Side chains at the interface of a nanobody and ribonuclease VapC

The target is the bacterial ribonuclease VapC: MIAYVDSSVLLRKVLRQPGSLREWTAVGTGVASALAETECLRTLDRLRLRAGLSDQELARRRQTVFRLLESLEVVEVTAPVLARAAQPLPTELGTLDAIHLATALLWREHRGDDIVMATHDVSLARAARACGLTVVGASGA

The starting binder is a 115-residue nanobody: QLQLVESGGGLVQAGGSMRLSCAASRNIDFAFYGWHRQAPGKQRELVAKIVVDSISYADSVKGRFTISRDNTKNTVYLQMNSLKVEDTAVYYCAAYDVYRNLEYWGQGTQVTVSS

The predicted pose of the binder on its target:
């Protein structure tokens, strides 16, 4: 399947959190925003500073972020993406999630292919469904 | 709103064992859990924490206390063995959501160790 993955999906894998996306091995083409690199690396930096992650563990987690992103089609945060994220949305979203949603919707529009939203974020999942996307990774949304 | 609720505290004889539980009201993605305690007249101190794959303990409890996690129940445990009078304190569960940069605390549970 073709799936858009947000930073919550990537971070569960990077941090070995329970409930990593089960559909990951079924993703033939993975799509992500360039925003996801920043979100993952900022999260790792907060983890180092607040929870005391060792240098060795930090290096390992950062390497995992870069390897995951190399396996994905990374979409830049362009002016059209930002303009789409600024349009009214069918449900409430914060700015970063709106950029993720806009990136997925524009990718579908430009490629003419269906894309699945892969996210563990309940708000993003709800908004993606309201836009007609199939969602994986968020139960109850 | 996310809530942490501690339970399992009470009175125990020195040398005894006790298990504390910390139940989260819902799953917390990217949360790192810790147990803290505050003895009478002392400052709150970290007792144990889980960070990614790492578990750490205060020197005063190493070998006696064990932190563990049950993700199916959104619950973190502190198993306390070989309890000493100086372990008497209010025990607090804390969770840190590193992705959202949010910190949550329970209300605390009293542990009293009698000689």

Every structure and binding outcome here comes from computation, and none from experiment. Residues are numbered sequentially along each chain, without an antibody numbering scheme.

The site on VapC is mostly helical. It offers nonpolar surface at L11, L15, L47 and A51, positive charge at R12, R46 and R50, and negative charge at E39, D97 and D121. The nanobody meets it with all three binding loops, CDR1, CDR2 and CDR3. Each step mutates the template, meaning the best nanobody so far, and is compared with it.

Step 1 makes F30→R in CDR1, and the result is a predicted loss. The phenylalanine lies against target S8, L11, R12, L15 and Q17, while the arginine variant cannot be placed reliably. A positive charge probably sits poorly among two leucines and another arginine.

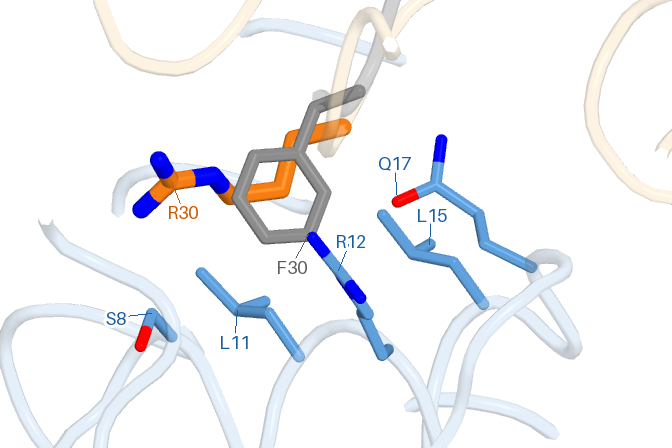
F30→R beside target S8, L11, R12, L15 and Q17, with the old side chain in gray, the new one in orange and target residues in blue. In every panel, a dashed line is a polar contact in that particular model; some don't hold up in repeat predictions, and the text doesn't count them.

Step 2 pairs F32→Y in CDR1 with N101→F in CDR3, for a predicted loss. In the template, F32 touches target L47, and N101 rests on target R46 and hydrogen-bonds to target R50. The variant has no trustworthy bound structure, and neither mutation can be blamed alone.

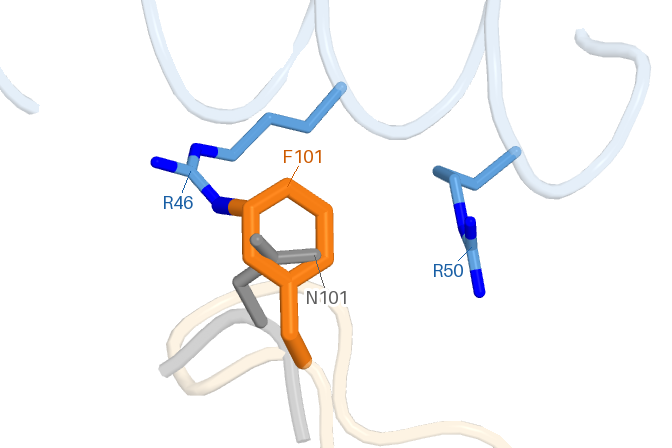
N101→F with target R46 and R50.

In step 3, K49→W in CDR2 brings a predicted loss. The lysine donates a hydrogen bond to the backbone of target A51. A bulky, rigid tryptophan may be unable to reproduce that reach, though the modelled complex is too uncertain to show it.

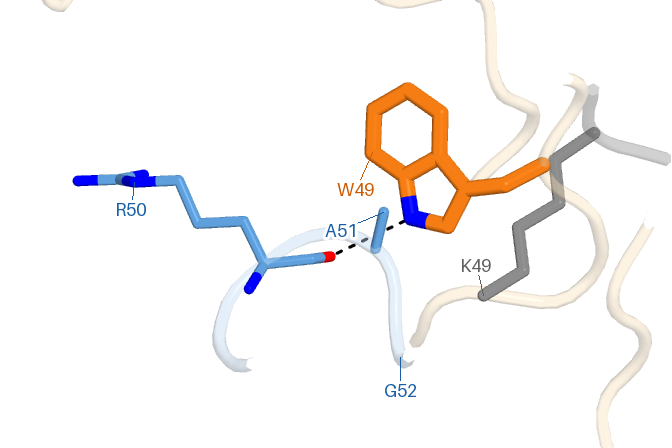
K49→W near target R50, A51 and G52.

Step 4 combines A31→P in CDR1 with Y99→L in CDR3, and predicted binding hardly moves. Where alanine only grazes target Q17, proline meets target L15 and L47. Leucine keeps the tyrosine's contact with target L11 but drops its hydrogen bonds to target E39 and R46, and binder F30 leaves target S8, L11 and R12. The new contacts may offset the missing ones. Neither mutation is kept.

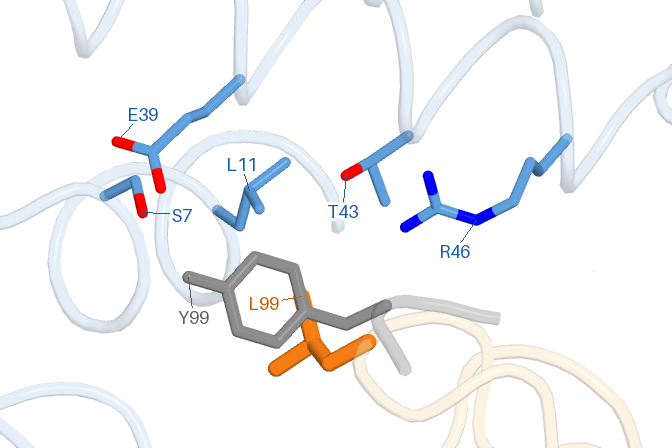
Y99→L among target S7, L11, E39, T43 and R46.

Step 5, V98→L in CDR3, gives a predicted gain. Leucine retains the packing on target R46 and L47 and the backbone hydrogen bond to that arginine, while giving up target T43. Nearby, binder Y99 now packs against target E39 and binder R100 adds a salt bridge to target D97, although binder F32 and N71 lose contacts. The longer side chain may seat the whole loop better. L98 joins the template.

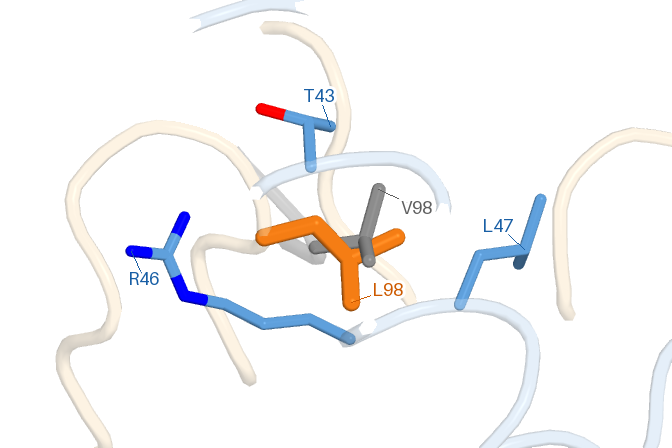
V98→L against target T43, R46 and L47.

Step 6 tries N101→W and takes a predicted loss. The asparagine now touches only target R46, whereas tryptophan spreads across target R46, L47 and R50. The nanobody shifts, however, and its F30 comes away from target S8, L11 and R12. A large ring here seems to win local contact at the expense of the overall fit.

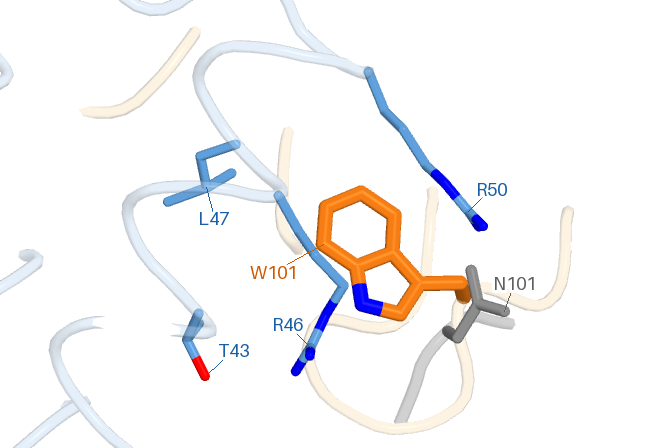
N101→W with target T43, R46, L47 and R50, the old binder overlaid on the new pose.

Step 7 makes D29→Y in CDR1 together with Y99→S, and the predicted loss is large. The first removes the charge that pairs with target R12. The second removes a ring that lies against target S7, L11 and E39 and hydrogen-bonds to that glutamate. No dependable binding arrangement emerges, and either mutation could be responsible.

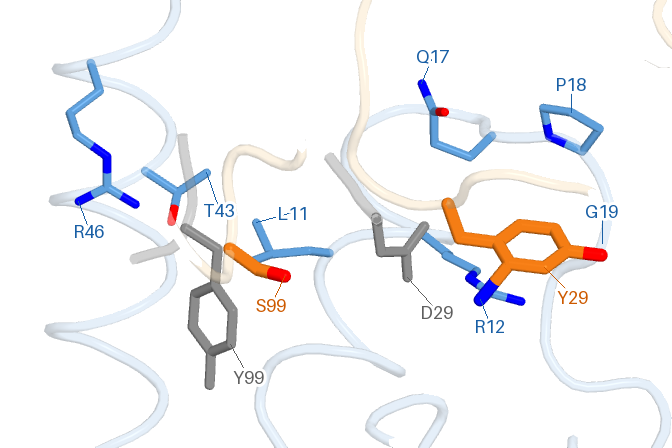
Y99→S and D29→Y, with target residues including L11, R12, Q17 and R46.

With S54→I in CDR2 and N101→D, step 8 yields a predicted gain. Serine has no consistent partner, and isoleucine just brushes target A51 and L53. Aspartate rests on target R46, as asparagine does. A negative charge near target R46 and R50 could help, as could the added nonpolar surface, but no new salt bridge appears and the two effects cannot be separated. Both mutations enter the template.

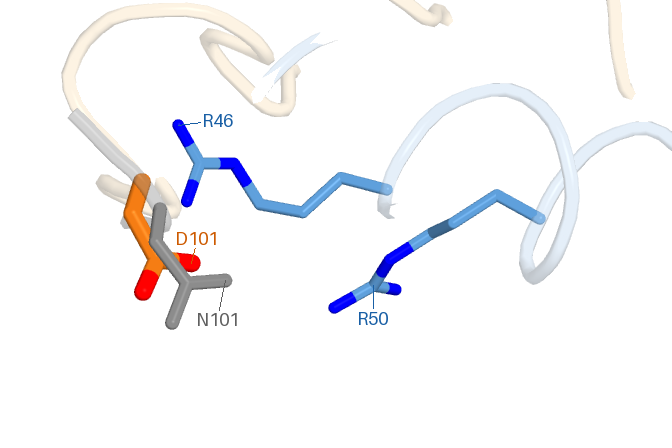
N101→D beside target R46 and R50.

Step 9 couples K49→E with Y99→S, producing a large predicted loss. In this template the lysine hydrogen-bonds to the backbone of target R50, and glutamate cannot act as the same donor. Serine again strips away the ring that meets target S7, L11 and E39. The variant's placement is unresolved, so each mutation's share is unknown.

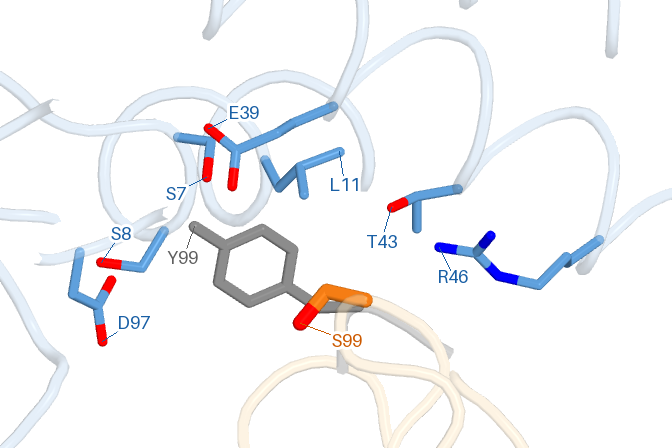
Y99→S amid target S7, S8, L11, E39, T43, R46 and D97.

In step 10, R100→Y in CDR3 causes a large predicted loss. Arginine forms salt bridges with target D97 and D121, while the neutral tyrosine makes only glancing contact with them. As this is the sole mutation, it suggests that pairing with these two acids is a major part of the interface.

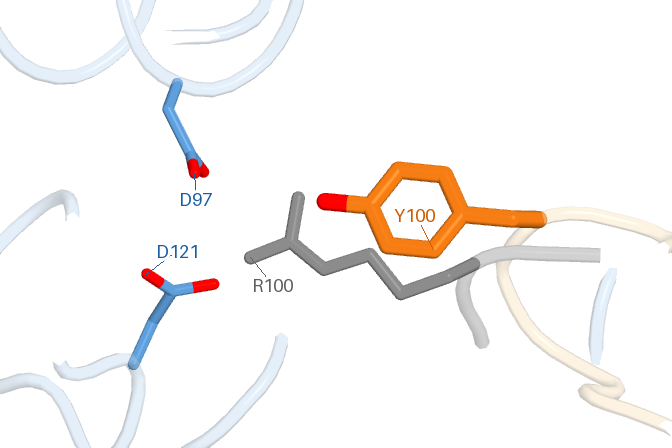
R100→Y facing target D97 and D121.

Step 11 introduces Y96→A and L98→E, both in CDR3, and a large predicted loss follows. Alanine gives up the tyrosine's packing on target R46 and R50. Glutamate keeps the leucine's partners but puts a charge against nonpolar target L47, and binder F30 slips off target S8, L11 and R12. Lost packing and a partly buried charge are both plausible costs.

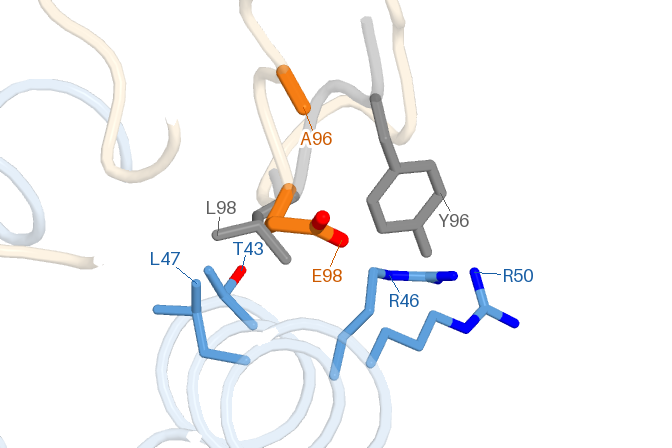
L98→E and Y96→A with target T43, R46, L47 and R50.

Step 12 is Y99→A alone, a large predicted loss. A methyl group cannot replace the ring against target S7, L11 and E39, or the hydrogen bond to that glutamate, and the nanobody has no well-defined position. Position 99 appears to need bulk, which fits both serine variants and the tolerated leucine in step 4.

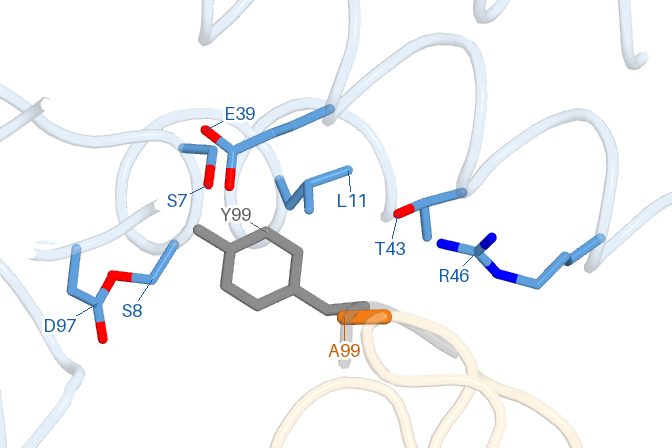
Y99→A surrounded by target S7, S8, L11, E39, T43, R46 and D97.

Step 13 joins I54→M to Y96→Q, leaving predicted binding about level. Methionine reaches target L47 and L53 more firmly than isoleucine reaches anything, and glutamine trades the tyrosine's packing on target R46 and R50 for a hydrogen bond to the latter. A ring at 96 thus seems replaceable, at least in this pairing. The template stays as it is.

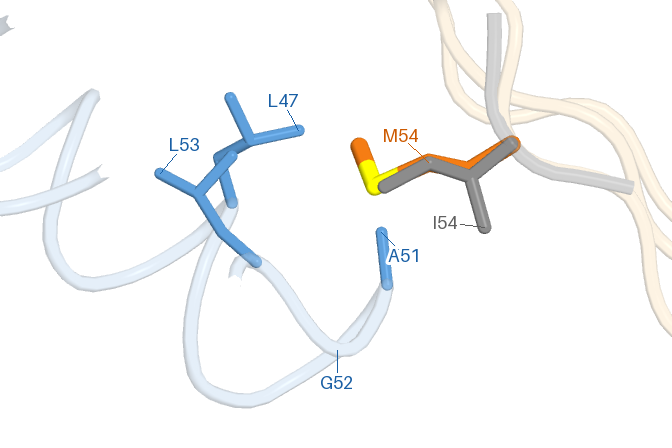
I54→M near target L47, A51, G52 and L53.

Step 14, F30→L, comes out as a predicted loss. Leucine holds on to target L11, L15 and Q17 but misses target S8 and R12. Its shape may suit this surface less well, though the missing contacts alone do not establish the cause.

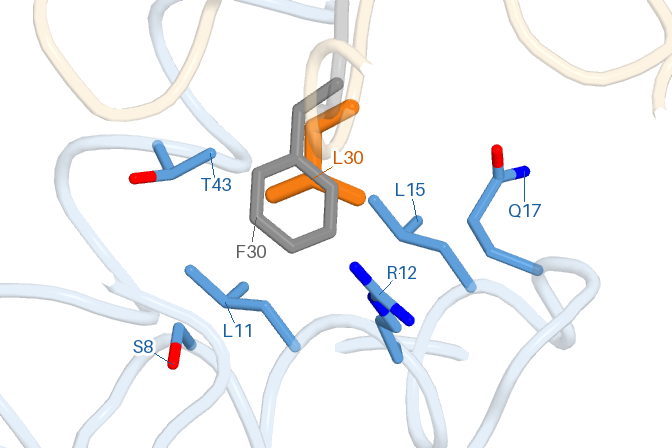
F30→L with target S8, L11, R12, L15, Q17 and T43.

In step 15, V51→L in CDR2 makes no appreciable predicted difference. Valine sits against target A51, whereas leucine only skims target L47, so this particular contact probably contributes little. The template keeps valine.

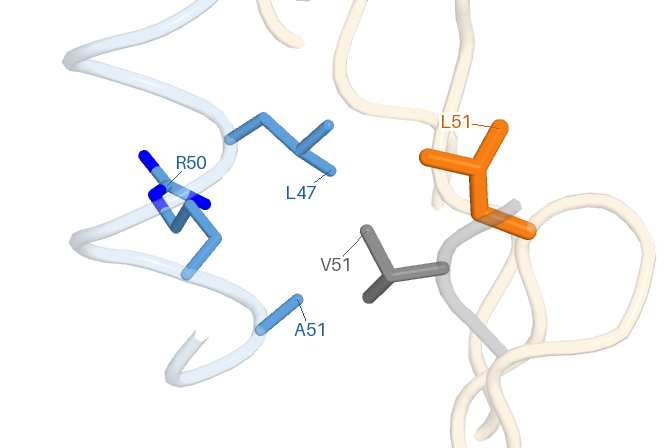
V51→L beside target L47, R50 and A51.

Step 16 makes F32→E, for a large predicted gain. The phenylalanine by now leans on target R50, and glutamate turns that contact into a salt bridge. Binder V51 also gains packing against the same arginine. An opposite charge appears to suit this residue much better than a neutral ring does, and E32 is carried forward.

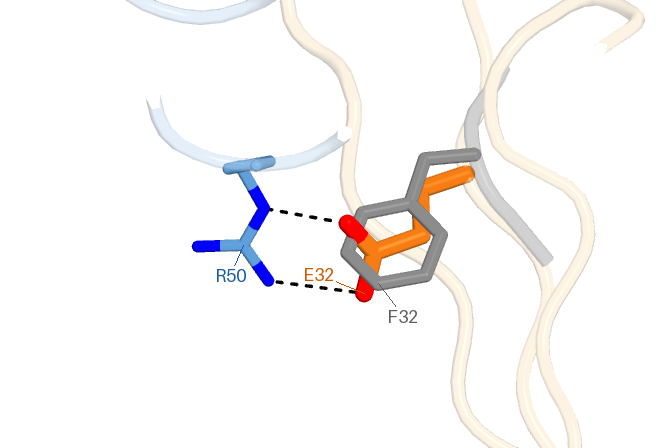
F32→E next to target R50.

Step 17 tests F30→I, and predicted binding is essentially unchanged. Isoleucine keeps only target L11 and L15, losing target S8, R12 and Q17. It touches less than the leucine of step 14 yet is tolerated, which the contacts do not explain. Its different branching or the newer template could matter. F30 stays.

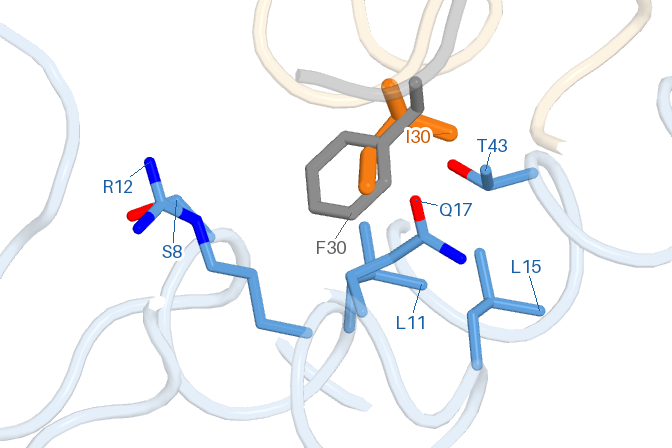
F30→I with target S8, L11, R12, L15, Q17 and T43.

The highest-ranked variant is the one from step 16, which carries F32→E, S54→I, V98→L and N101→D. Its interface is modelled with confidence, and it shows a large predicted gain over the start.

Its sequence is: QLQLVESGGGLVQAGGSMRLSCAASRNIDFAEYGWHRQAPGKQRELVAKIVVDIISYADSVKGRFTISRDNTKNTVYLQMNSLKVEDTAVYYCAAYDLYRDLEYWGQGTQVTVSS

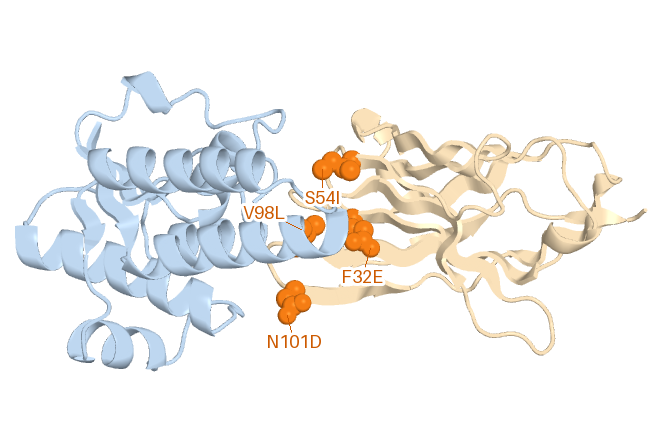
The final complex, with VapC in pale blue, the nanobody in pale orange and side chains that differ from the start as orange spheres.

Against this site, the predictions favor charges matched to their local partners. The clearest cases are glutamate at binder position 32 for target R50, and arginine at 100 for target D97 and D121. Aspartate at 29 for target R12 and aspartate at 101 beside target R46 fit the pattern, though neither is tested alone.

They also favor substantial, well-fitting side chains between those charges: leucine at binder position 98 against target R46 and L47, tyrosine at 99 against target L11 and E39, and phenylalanine at 30 against target L11 and L15, with isoleucine an acceptable substitute there. Lysine at 49 supplies a hydrogen bond to the target backbone, while binder positions 51 and 54 appear more forgiving. What the predictions argue against in the binder is a small residue at 99, trading the charge at 100 for a ring, arginine or leucine at 30, and a bulky aromatic at 49 or 101.